The starting design is a 94-residue minibinder that sits against several strands and adjoining loops of a bacterial glycine cleavage system H protein. All structures and binding outcomes described here are computed predictions, not measurements.

Target sequence: MNFPSDLHYTASHEWARVEPDGLITIGITSLAQDSLGELVYVELPALGRQFQPGESAAVVESTKAASDVYCPVAGEVTAVNESLSQNPQTVNESPYEQGWLYRVKPSEEAAKAVAALLNAEAYKAQAESNPS

Starting binder: LLELFFEIAEEFKKQLKFKDVEIEPKGNANYQDQDGDLFLNVRIMDGKIWLLLPASKKEVAKVITEGLKEKNPDRVKILVTDFNAVKRVIEFYQ

Computed backbone of the complex, before any changes:
């Protein structure tokens, strides 16, 4: 499994990327999609929805399981990956690139919003000791 | 809310037969049928407890044949308002 070093991670297997414009893109890790298996459904948040850290923002469903995708930061949804409504398997095929789920405008500066999240090494270590 | 989630999740596990049950501490539970496919999901979302259940083929068939293609046409999502709703679902599948 590869965990890009430029991303921030949660213990519940979400990743966050700080974009150049200060927005935050959110998806699930390669470990999470591998554990779930082939996705058949993705429920994305409504544009303009406001979340606190740890709130369920999206749902992913495979043939074996349904799981919440928690928002890692406080923010407001500015974009969703609409292609996933027709092609949820993109999350399996490209979890860090084309398989992104939604994007938020953080309630505070993006760097500060992600400061408490795990880096790639910490996520890998935590995932190995506490698999979901 | 989480305490109620565990009561509901354990009641489903106790009263119905599943091949596998995974109840997660954060408030998500998946129940696999004998083929290893997801049959029931119980989860906390938006401060509420939700069930994800198989829909009847009669209800889903109309949507599939007459409407836009749905990504998950075999499911219904039910808001749990009280424990009696859980018991009704259990009775339906017993």
């Amino acid at each position: 499994m590869n965990f890009p070093s430029d991303l921030h991670y949660t213990a519940s297997h979400e990743w966050a990327r700080v974009e150049p414009d200060g927005l935050i893109t959110i998806g699930i890790t390669s470990l999470a999609q591998d554990s779930l298996g082939e996705l058949v459904y993705v429920e994305l948040p409504a544009l303009g929805r406001q979340f606190q850290p740890g709130e369920s923002a999206a749902v992913v469903e495979s043939t074996k399981a349904a799981s919440d995708v928690y928002c890692p930061v406080a923010g407001e949804v500015t974009a969703v990956n609409e292609s996933l409504s027709q092609n949820p398997q993109t999350v399996n095929e490209s979890p860090y690139e084309q398989g992104w789920l939604y994007r938020v405008k953080p309630s505070e500066e993006a760097a500060k919003a992600v400061a408490a999240l795990l880096n790639a090494e910490a996520y890998k270590a935590q995932a190995e000791s506490n698999p979901s | 809310l989480l305490e109620l989630f565990f009561e509901i999740a354990e009641e489903f596990k106790k009263q119905l037969k599943f091949k596998d049950v995974e109840i997660e501490p954060k408030g998500n539970a998946n129940y696999q049928d004998q083929d290893g496919d997801l049959f029931l999901n119980v989860r906390i979302m938006d401060g509420k407890i939700w069930l994800l259940l198989p829909a009847s083929k009669k209800e889903v068939a109309k949507v599939i044949t007459e409407g836009l293609k749905e990504k998950n046409p075999d499911r219904v999502k039910i808001l749990v308002t009280d424990f009696n709703a859980v018991k009704r679902v259990i009775e339906f599948y017993q």

The binder's Asn28, Asn30 and Asn41 hydrogen-bond to the backbone of target Ala66, while its Leu38 lies against the neighboring loop. Binder Arg43 and Met45 cover target Val59, Lys26 rests on target Tyr70, and Lys71 and Asn72 meet target Tyr41. Salt bridges join binder Arg43, Asp46, Arg75 and Lys77 to target Asp68, Arg49, Glu61 and Glu43, respectively. Each variant is made from, and compared with, the best design so far, called the incumbent. All replacements are in the binder.

## Variant 1: N30E and L52N

Evaluated together, N30E and L52N are predicted to hurt binding. Asn30, on the second strand, touches target Ala65 and bonds to the Ala66 backbone, while Leu52, on the fourth, grazes target Glu61 and Ala66. The variant cannot be placed reliably and is dropped. Glutamate lacks asparagine's hydrogen-bond donor, which may matter beside an exposed backbone.

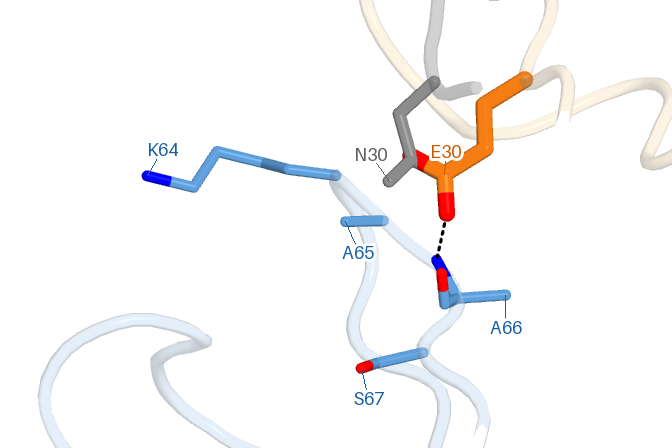
N30E beside target Lys64 to Ser67, with the old side chain gray, the new one orange and target residues blue. The close-ups each come from a single predicted structure, whose polar contacts are dashed; the text counts only contacts that most of the models share.

## Variant 2: K26R and K71N

The predicted effect of K26R with K71N is stronger binding. Arg26 keeps this loop position's contact with target Tyr70 and adds a hydrogen bond to the target backbone at Gly54, plausibly through arginine's longer reach. On the fifth strand, positions 71 and 72 let go of target Tyr41, but binder Arg75 picks up that ring and a salt bridge to target Glu43. Both replacements carry forward, with their separate contributions unknown.

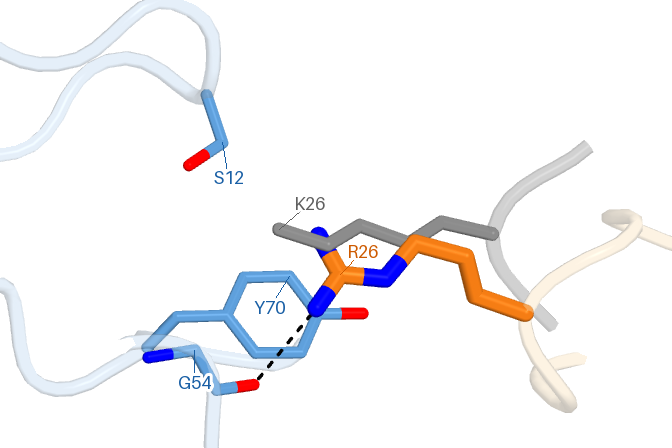
K26R with target Ser12, Gly54 and Tyr70.

## Variant 3: D37E and L38I

Introduce D37E and L38I, and predicted binding declines steeply. In this binder loop, Asp37 only brushes target Thr63, whereas Leu38 bonds to it backbone to backbone and lies against target Glu61, Lys64 and Ala65. No dependable pose emerges for the variant. Isoleucine branches close to the main chain and might disturb that pairing. The incumbent stays.

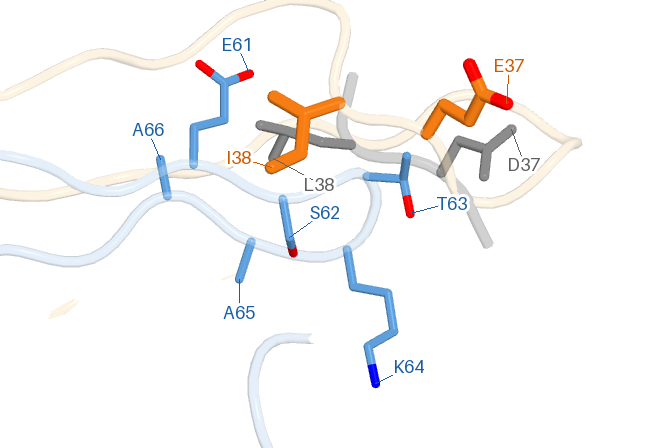
L38I and D37E beside target Glu61 to Ala66.

## Variant 4: L38D and E70D

L38D with E70D yields a binder expected to grip far less firmly than the incumbent. Glu70, on the fifth strand, hardly reaches target Tyr41, so suspicion falls on position 38. Aspartate would remove leucine's packing surface and put a negative charge near target Glu61, although the new contacts are unresolved. Neither replacement is kept.

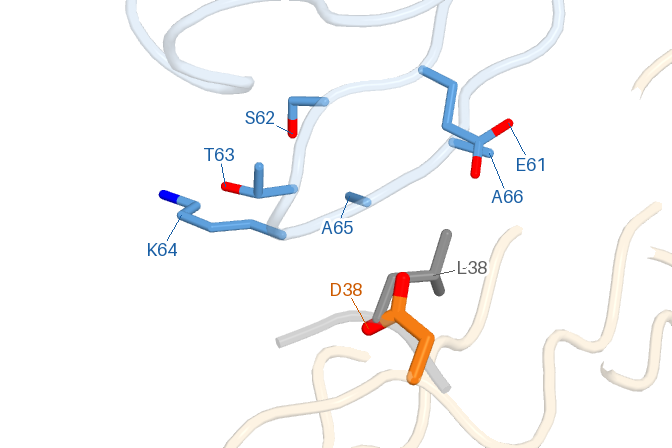
L38D beside target Glu61 to Ala66.

## Variant 5: R26W and G36Q

With R26W and G36Q, both in loops, the binder is predicted to rank far below the incumbent. Arg26 engages target Gly54 and Tyr70, and Gly36 skims target Lys64. The variant finds no convincing position and is set aside. A rigid tryptophan may miss the Gly54 bond, or the other loop may need glycine's flexibility.

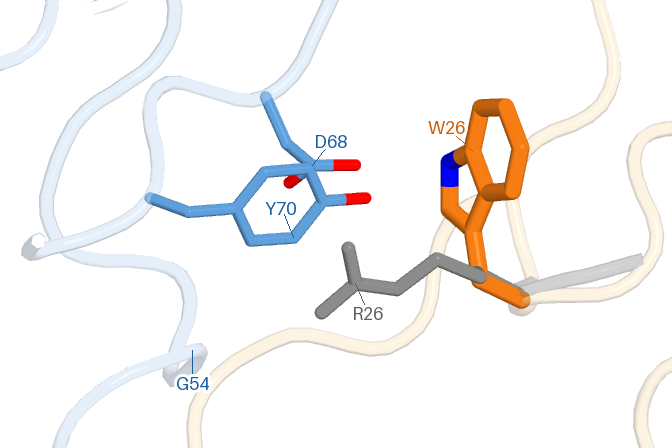
R26W laid onto the incumbent's pose, with target Gly54, Asp68 and Tyr70.

## Variant 6: R75E and K77A

R75E and K77A are computed to hurt binding severely. These sixth-strand positions face an acidic patch: Arg75 pairs with target Glu43 and Glu61 while touching Tyr41, and Lys77 also pairs with Glu43. Reversing one charge and removing the other probably turns attraction into repulsion, though no trustworthy pose confirms it. The incumbent stands.

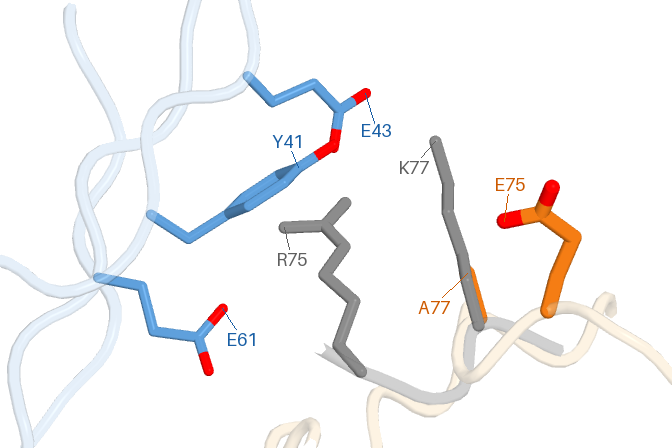
R75E and K77A laid onto the incumbent's pose, with target Tyr41, Glu43 and Glu61.

## Variant 7: L38F and R43M

The computed effect of L38F with R43M is much weaker binding. In the incumbent, Leu38 lines the target loop and Arg43, on the third strand, covers target Val59. Methionine could offer similar packing but lacks a positive charge to complement nearby target Asp68, and phenylalanine adds bulk with no polar group for target Glu61. Either could matter, since the variant's placement is uncertain. Both are discarded.

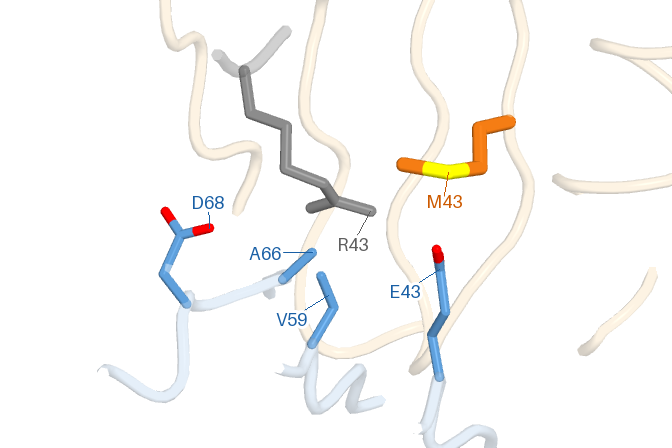
R43M laid onto the incumbent's pose, with target Glu43, Val59, Ala66 and Asp68.

## Variant 8: M45K and N71M

Introduce M45K and N71M, and you get a large predicted improvement in binding. Asn71 has no stable target contact, but Met71 settles against target Tyr41, a natural match between a flexible nonpolar chain and an aromatic ring. On the third strand, Lys45 retains methionine's contacts with target Ser56 and Val59 and loses Ala58. Binder Arg75 also gives up its bridge to target Glu43. The contacts suggest a benefit from Met71 and show none from Lys45, but they cannot divide the credit. This variant becomes the incumbent.

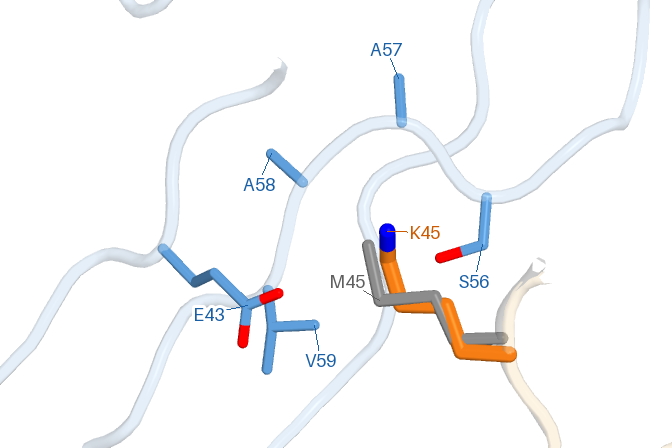
M45K with target Glu43 and Ser56 to Val59.

## Variant 9: I44Y and K45L

I44Y with K45L yields a binder predicted to hold the target much less firmly. Ile44 has only a glancing contact with target Asp68, while Lys45 lies on target Ser56 and Val59. With no reliable model of the new interface, the cause is open: tyrosine may crowd the third strand, or lysine's charge may be missed. Neither replacement goes forward.

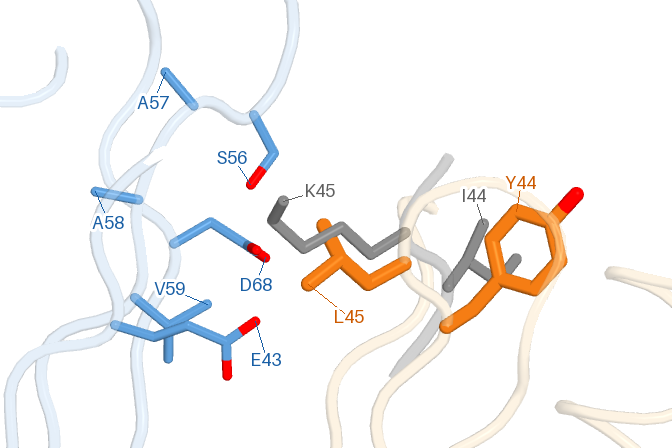
K45L and I44Y with target Glu43, Ser56 to Val59, and Asp68.

## Variant 10: R26N and L38Y

With R26N and L38Y, the binder is expected to fall far below the incumbent. Asparagine is probably too short to reproduce the contacts of Arg26 with target Gly54 and Tyr70. Tyrosine replaces the leucine lining the target loop, but without a credible pose its own effect cannot be read. The incumbent is unchanged.

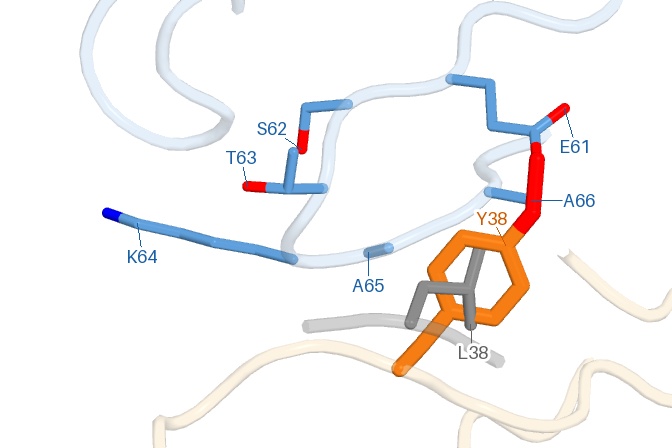
L38Y beside target Glu61 to Ala66.

## Variant 11: M71F and R75W

Evaluation of M71F with R75W predicts a heavy loss of binding. Met71 and Arg75 both lean on target Tyr41, and Arg75 forms a salt bridge with target Glu61. Tryptophan cannot supply that charge, and two large rings may crowd the site. The variant has no well-defined placement and is dropped.

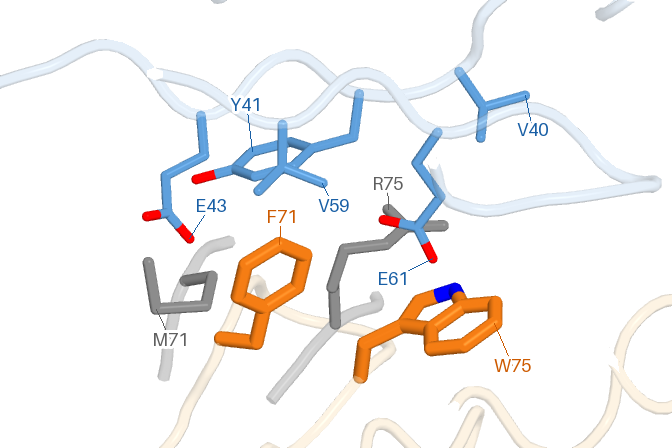
R75W and M71F with target Val40, Tyr41, Glu43, Val59 and Glu61.

## Variant 12: K45M and I64Y

The expected effect of K45M with I64Y is far weaker binding. Methionine returns to the position where lysine meets target Ser56 and Val59, and tyrosine replaces a loop residue with no lasting target contact. The new pose is uncertain, and the old contacts do not explain the decline. Lost charge or a disturbed binder fold could each contribute. The incumbent stays.

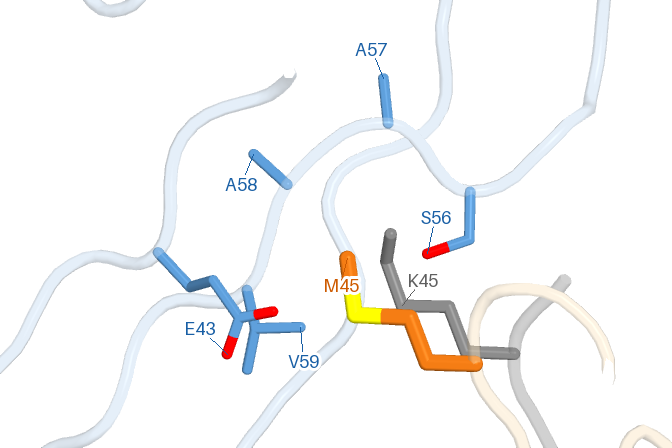
K45M with target Glu43 and Ser56 to Val59.

## Variant 13: L38Y and L52H

Introduce L38Y and L52H, and predicted binding improves. Both leucines simply rest against target Glu61, whereas Tyr38 and His52 each hydrogen-bond to it. Tyr38 preserves the backbone bond to target Thr63 and the packing against Lys64 and Ala65, and binder Asp37 now sits against Thr63. Hydrogen-bond donors plausibly suit a carboxylate better than hydrocarbon does. Since variant 10 also contains L38Y, either R26N causes that decline or tyrosine needs His52 beside it. Both replacements are kept.

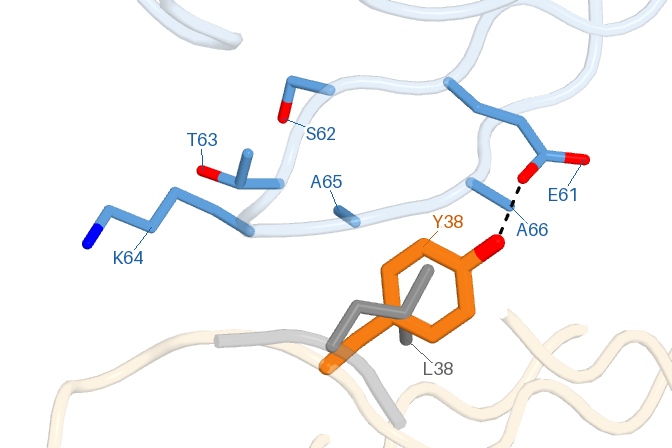
L38Y with target Glu61 to Ala66.

## Variant 14: R26I and R43V

R26I with R43V yields a binder whose modelled grip is far looser. Arg26 engages target Gly54 and Tyr70, and Arg43 covers target Val59 while pairing with Asp68. Short, branched hydrocarbons can make neither the hydrogen bond nor the salt bridge, which probably explains why no clear pose emerges. The incumbent keeps both arginines.

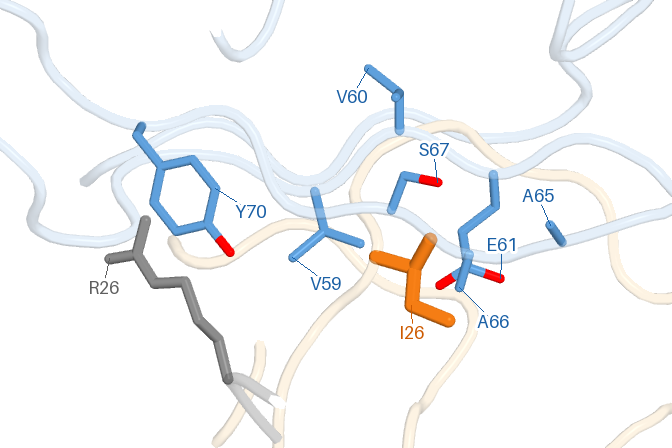
R26I laid onto the incumbent's pose, with target Val59 to Glu61, Ala65 to Ser67, and Tyr70.

## Variant 15: N72F and R75E

With N72F and R75E, the binder is predicted to rank far beneath the incumbent. Asn72 merely grazes target Tyr41, while Arg75 lies against it and pairs with target Glu61. The variant cannot be positioned with confidence and is rejected. As in variant 6, repulsion between glutamates is a reasonable inference, though R75E is never tested alone.

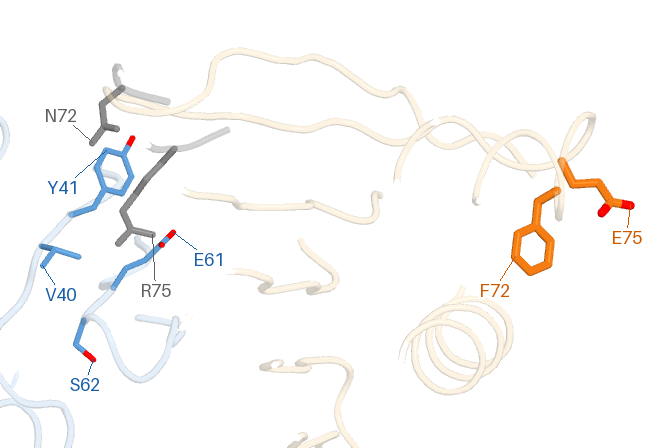
R75E and N72F laid onto the incumbent's pose, with target Val40, Tyr41, Glu61 and Ser62.

## Variant 16: N28Q and N72Y

N28Q and N72Y are predicted to hurt binding greatly. Asn28, on the second strand, bonds to the backbone of target Ala66, and glutamine's extra carbon may push the amide out of register. Tyrosine could also be too bulky where Asn72 just reaches target Tyr41. The new contacts are unresolved, and the incumbent remains.

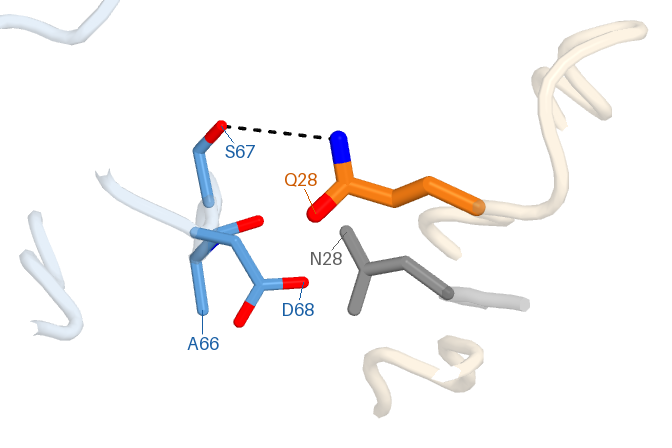
N28Q with target Ala66, Ser67 and Asp68.

## The resulting design

Variant 13 is the best overall, with predicted binding far better than the start. Its net replacements are K26R, L38Y, M45K, L52H and K71M.

Final binder: LLELFFEIAEEFKKQLKFKDVEIEPRGNANYQDQDGDYFLNVRIKDGKIWLHLPASKKEVAKVITEGLKEMNPDRVKILVTDFNAVKRVIEFYQ

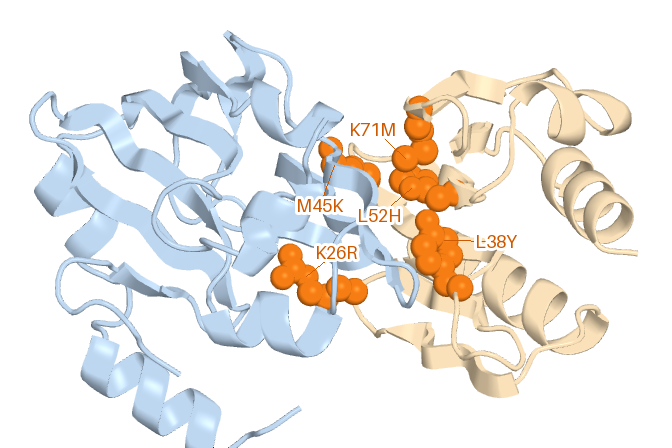
The final complex, with the target pale blue, the binder pale orange and side chains that differ from the start as orange spheres.

Because replacements come in pairs, preferences at single positions are inferences. Along the target backbone, the predictions favor amides: binder Asn28 and Asn30 bond to target Ala66, and Gln32 to target Lys64. Around target Glu61, they favor hydrogen-bond donors and positive charge, supplied by binder Tyr38, His52 and Arg75. Binder Arg43, Lys77 and Asp46 complement the charges of target Asp68, Glu43 and Arg49.

Elsewhere the models favor long, flexible side chains: Arg26 for target Gly54 and Tyr70, Met71 for target Tyr41, and Lys45 for target Ser56 and Val59, despite the like charge of nearby target Arg49. They argue against acids at binder positions 30, 38 and 75, against trading the interface arginines or Lys45 for neutral residues, and, more tentatively, against bulky rings at positions 71 and 72.